A nanobody against a YafQ family toxin, swap by swap

The starting design was a 123-residue nanobody modelled against a bacterial YafQ family toxin from a type II toxin-antitoxin system. It sat with CDR3 against the toxin's helices and an adjoining strand, and with CDR2 on a neighboring hydrophobic patch. Every structure and binding outcome described here was predicted by computation, and none was measured.

Target sequence: MKKISRTNRFKKDYKLMMKRSKAIELLDKLIIKLFNEEKLEVKYKDHQLMGIYRDSRECHVEPDWLLIYRIENDELILERTGSHSDLFE

Starting nanobody: QVQLQESGGGLVQAGGSLRLSCTTSGRTFSLGGLSWFRQAPGEEREFVGAIAWDGRYTDYADSVKGRFTISRDNAKNTFYLQMNSLKTEDTAVYYCAASRGFLGYEAEDFDYWGQGTQVTVSS

Residues are numbered sequentially along each chain, without an antibody numbering scheme. In the binder's CDR2, R56 rested on target I32, and Y57 on target I4 and F35. CDR3 met the toxin through R100, F102, L103 and Y105. Each mutant of the binder was compared with the parent sequence, meaning the best design up to that point.

1. R56→G removed the CDR2 side chain that lay against target I32. Predicted affinity was essentially unchanged, and the parent sequence stayed. The glycine made no lasting contact, which suggested that the arginine contributed little in this setting.

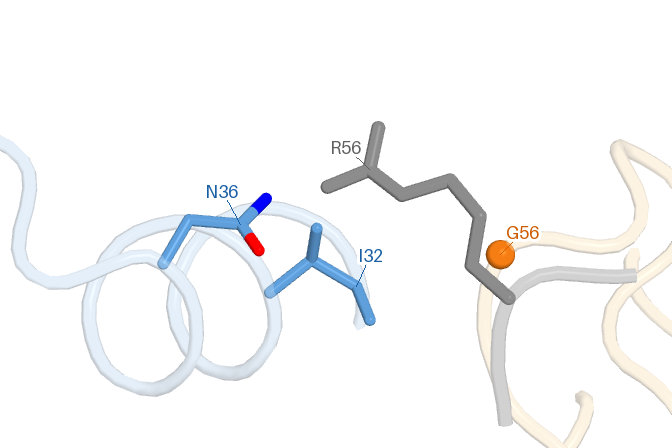
R56→G near target I32 and N36, with the old side chain in gray, the new residue in orange and target residues in blue. Only one of the repeated predictions is pictured each time, with dashes for its possible hydrogen bonds; only those that persist from model to model count as bonds in the text.

2. Y105→F took the hydroxyl off a CDR3 ring that leaned on target R6. The swap was predicted to be tolerated, but brought no advantage and was not kept. Phenylalanine still met R6, and binder L103 picked up target I31. The hydroxyl appeared dispensable.

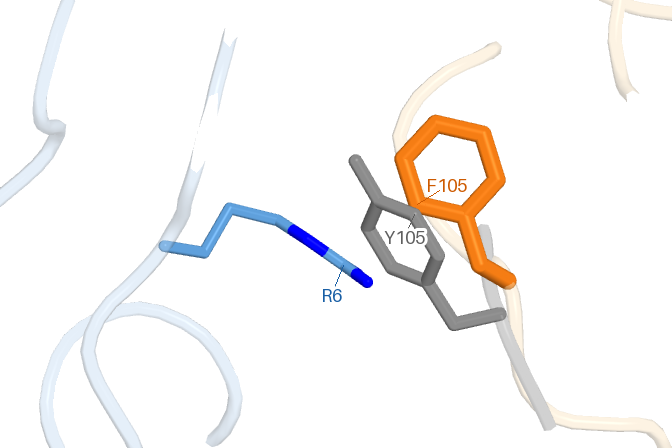
Y105→F beside target R6, with the old binder overlaid on the new pose.

3. R56→H, F102→Y, L103→E and E106→Q came together. R56 had touched target I32, and F102 had met target D28 and I32 while its backbone hydrogen-bonded to Y14. L103 had lain among target R6, F10 and Y14, and E106 had grazed target K15. The result was a large predicted loss, and the binder could not be placed reliably. Putting a charge into L103's largely aromatic surroundings was a plausible cause, though no swap was isolated.

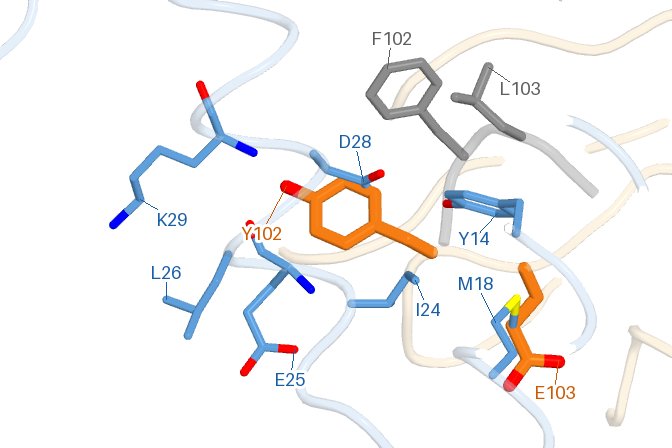
F102→Y and L103→E overlaid on the parent pose, near target Y14, M18, I24 and D28.

4. R100→V replaced a CDR3 arginine that hydrogen-bonded to the backbone of target K22 and lay along I24. This mutant underperformed badly in silico. No dependable pose emerged, but a short valine side chain cannot donate that hydrogen bond, so the loop may have lost an anchor.

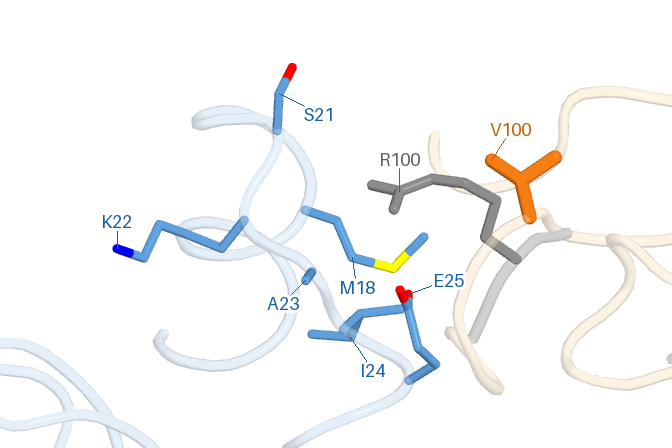
R100→V overlaid on the parent pose, near target M18, K22 and I24.

5. R56→N, Y57→R, S99→D and R100→G altered both loops. R56 had contacted target I32, Y57 target I4 and F35, and R100 target K22 and I24, while S99 had no regular partner. Predicted affinity was far lower, and the binding position became uncertain. Losing R100 had already been costly alone, and a charge on the I4 and F35 patch may have added to the harm.

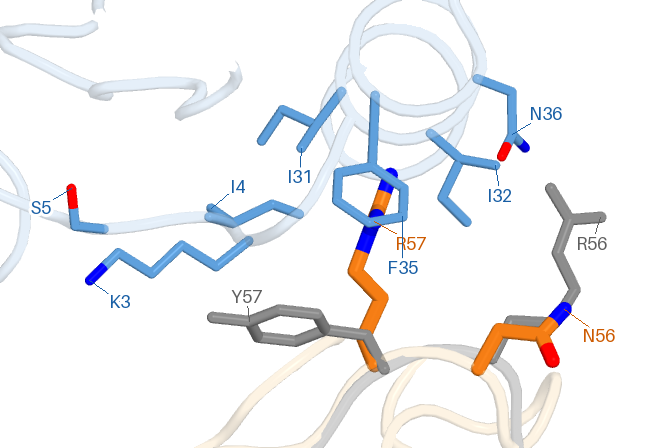
Y57→R and R56→N overlaid on the parent pose, near target I4, I32, F35 and N36.

6. G32→Q in CDR1 accompanied S99→A, G104→L and Y105→L in CDR3. Of the old residues, only Y105 had consistently touched the target, at R6. The combination gave a predicted gain and became the parent sequence. Q32 now reached target E25 and D28, L104 covered target Y14 and M18, L105 kept the R6 contact, and A99 had no steady partner. Side chains in place of glycines probably covered unused surface, although the credit belonged to the set.

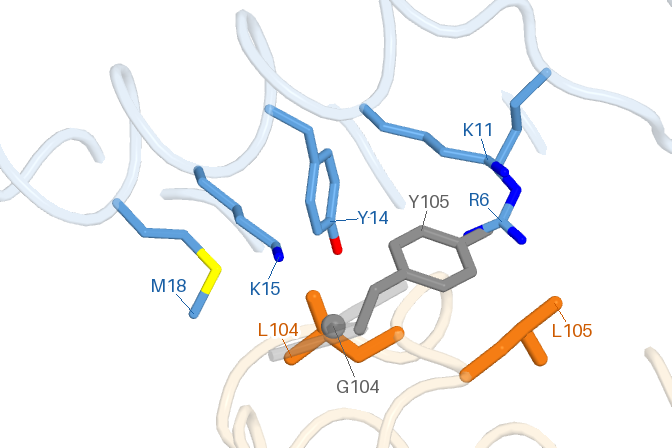
G104→L and Y105→L with target R6, K11, Y14, K15 and M18.

7. E106→D shortened a CDR3 acid that had no persistent contact with the target. The swap was expected neither to help nor to hurt, and was not carried forward. The aspartate did form a salt bridge with target K15, but such pairs often gain little over contact with water.

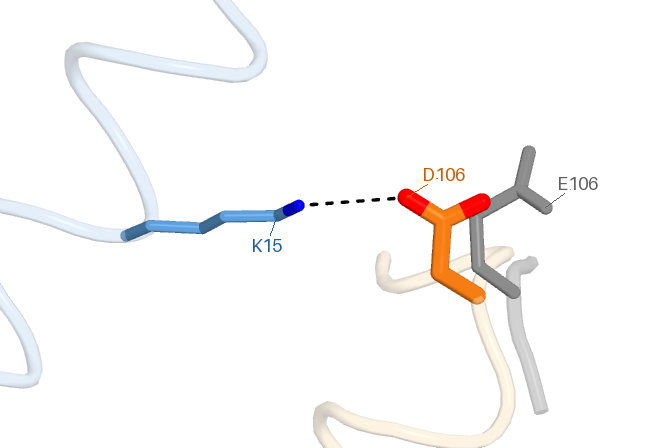
E106→D beside target K15.

8. F102→K replaced a CDR3 residue that lay against target D28 and I32 and made backbone hydrogen bonds to Y14 and D28. It was predicted to be severely damaging, and left no trustworthy model of the complex. Lysine offers the same backbone and might have paired with D28, so the likely problem was losing the ring or burying a charge.

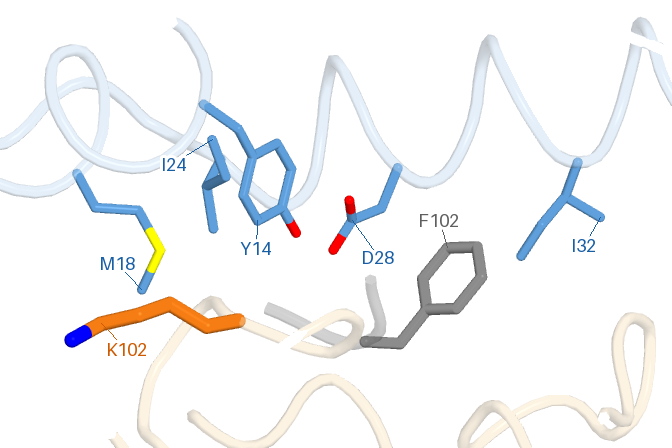
F102→K overlaid on the parent pose, near target Y14, D28 and I32.

9. Q32→H, R56→E, F102→K and D109→Q spanned all three CDRs. Q32 had touched target E25 and D28, and F102 target Y14, D28 and I32. R56 had met target I32 and formed a salt bridge with E38, as D109 had with target K15. Predicted affinity was much lower, with no reliable placement. F102→K could have sufficed for that, and an acid facing target E38 may have compounded it.

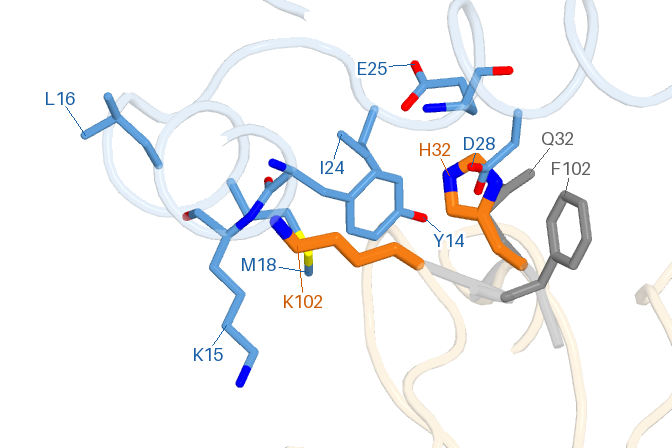
F102→K and Q32→H overlaid on the parent pose, near target Y14, M18, E25 and D28.

10. L103→F enlarged a CDR3 residue that touched target F10 and Y14 and hydrogen-bonded through its backbone to R6. The mutant outperformed the parent sequence in silico and replaced it. The ring contacted target I4, R6, Y14, D28, I31 and I32, and the backbone bonded to Y14. Phenylalanine seemed to fill the space between strand and helices more completely than leucine.

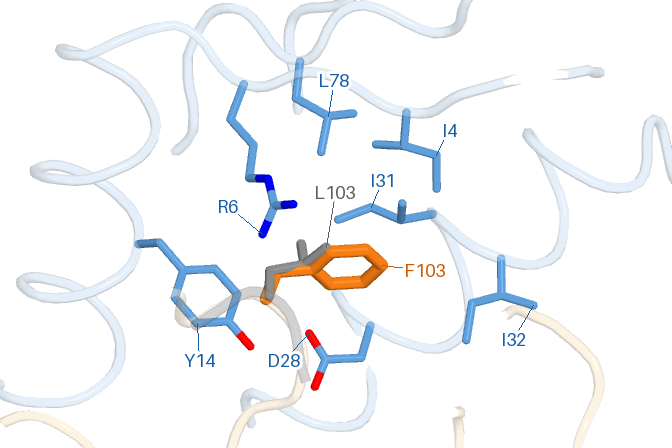
L103→F among target I4, R6, Y14, D28, I31, I32 and L78.

11. Y57→W changed the CDR2 residue lying on target I4, I32 and F35. A large predicted loss followed. Tryptophan kept I4 and F35 but not I32, while binder R56 also came off target I32 and binder D109 no longer nestled against target K15. The bulkier, rigid ring may have pushed its neighbors out of position.

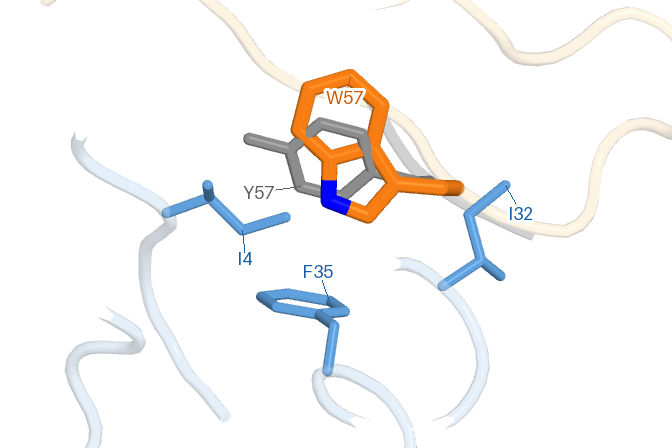
Y57→W with target I4, I32 and F35.

12. Y57→M exchanged the same tyrosine, on target I4, I32 and F35, for an unbranched side chain. Predicted affinity was far higher, and this became the parent sequence. Methionine kept those partners, while binder D62, in the framework, gained a salt bridge with target K3 and binder F102 settled against target D28. A slimmer, flexible hydrophobic group probably let the whole nanobody seat better.

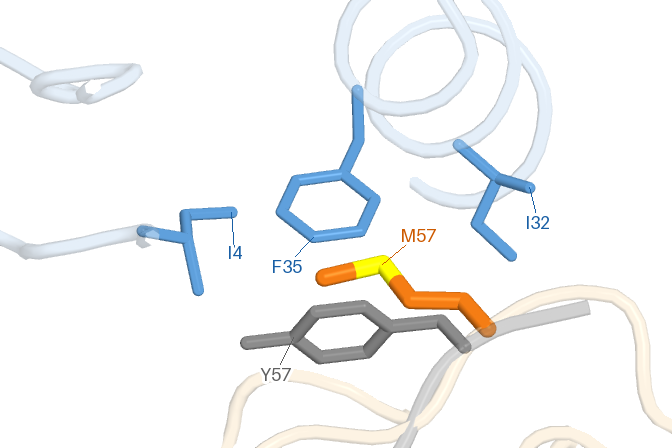
Y57→M with target I4, I32 and F35.

13. R56→Y, R100→K, L104→V and L105→I were combined. R56 had touched target I32, with a backbone hydrogen bond to N36 and a salt bridge to E38. R100 by now only brushed target M18, I24 and D28, whereas L104 covered target Y14 and M18, and L105 met target R6. The set was expected to hurt greatly. V104 kept its partners, but the other new residues made only glancing contacts. Binder F103 traded target I32 for L78, and the preceding gains at binder D62 and F102 vanished. The interface seemed to have shifted, with no single swap clearly responsible.

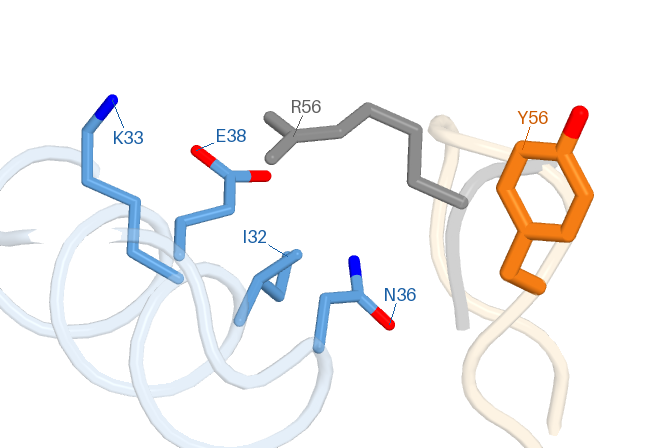
R56→Y near target I32, K33, N36 and E38.

14. Q32→G and M57→Y restored starting residues, alongside R56→G and E106→K. Q32 had touched target E25, M57 target I4, I32 and F35, and R56 target I32, N36 and E38. E106 had formed a salt bridge with target K15. In silico, the mutant underperformed by a wide margin. G32 and K106 had no stable partners, and G56 kept only the backbone bond to N36. Y57 still covered the patch, but the D62 salt bridge and the close fit of F102 on target D28 were lost. Undoing the methionine probably mattered, and target K15 may have repelled the new lysine.

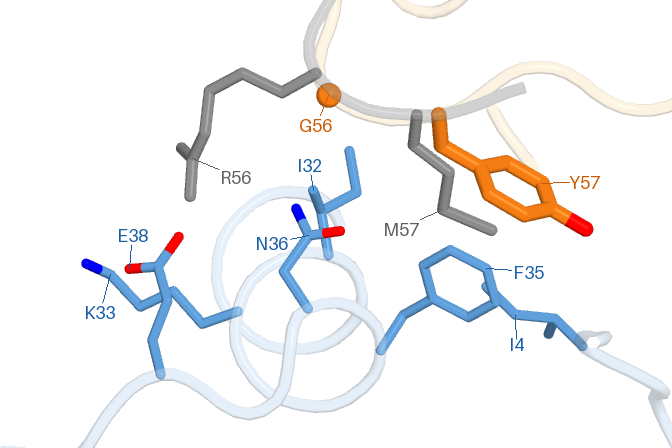
M57→Y and R56→G near target I4, I32, F35, N36 and E38.

15. F103→T put a small polar side chain where the ring had met target I4, R6, Y14, D28, I31 and I32. This was predicted to be highly damaging. Threonine kept the backbone bonds to target R6 and Y14, touched F10 and added a hydrogen bond to D28, but no longer reached I4 or I32. The added bond apparently could not replace hydrophobic bulk.

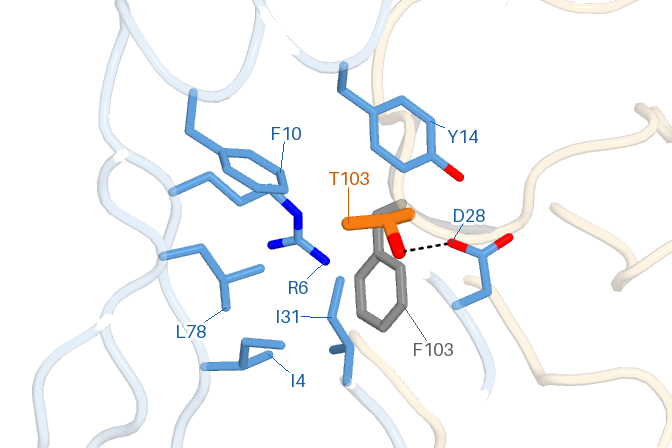
F103→T among target I4, R6, F10, Y14, D28, I31 and L78.

16. Q32→S shortened the CDR1 residue resting on target E25. Predicted affinity held about level, and the parent sequence was retained. Serine merely skimmed target D28, suggesting that the glutamine's contact was peripheral.

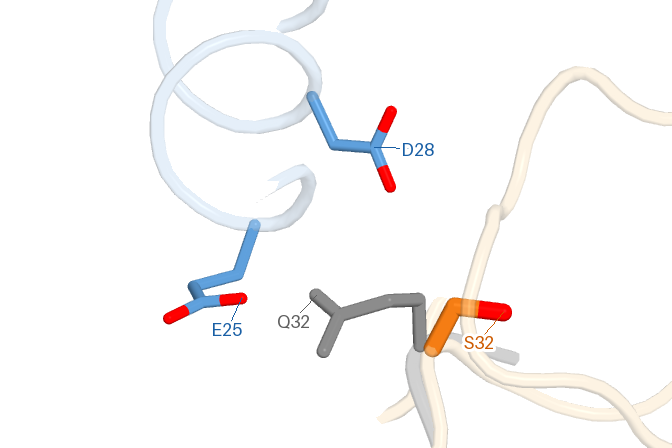
Q32→S near target E25 and D28.

The best design overall was mutant 12, which carried G32→Q, Y57→M, S99→A, L103→F, G104→L and Y105→L. It far outperformed the starting design in silico, and its interface was predicted with confidence.

Final nanobody: QVQLQESGGGLVQAGGSLRLSCTTSGRTFSLQGLSWFRQAPGEEREFVGAIAWDGRMTDYADSVKGRFTISRDNAKNTFYLQMNSLKTEDTAVYYCAAARGFFLLEAEDFDYWGQGTQVTVSS

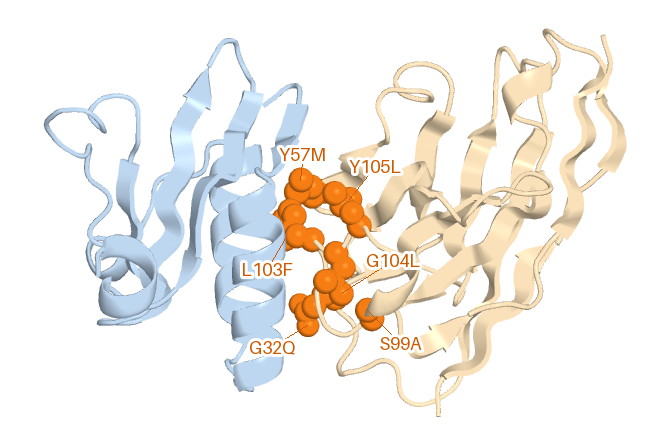
The final complex, with the target in pale blue, the binder in pale orange and side chains that differ from the start as orange spheres.

Against this target, the predictions favored a closely fitted hydrophobic center. Binder position 103 did best with an aromatic ring reaching from target I4 and R6 to Y14, I31 and I32. Position 57 did best with flexible methionine on target I4, I32 and F35, ahead of tyrosine and tryptophan. Beside them, the favored design kept F102 against target D28 and placed leucines at 104 and 105, although the leucines were never tested singly.

Around that center, binder R56, D59 and D62 paired with target E38, R6 and K3 respectively, and binder E106 and D109 with target K15. These complementary charges accompanied the best prediction, but their individual value was not established, and single swaps at binder 32, 56, 105 and 106 made little difference when tried. The predictions argued against lysine at 102, a small polar residue at 103, an oversized ring at 57 and, at least in the starting pose, valine in place of R100.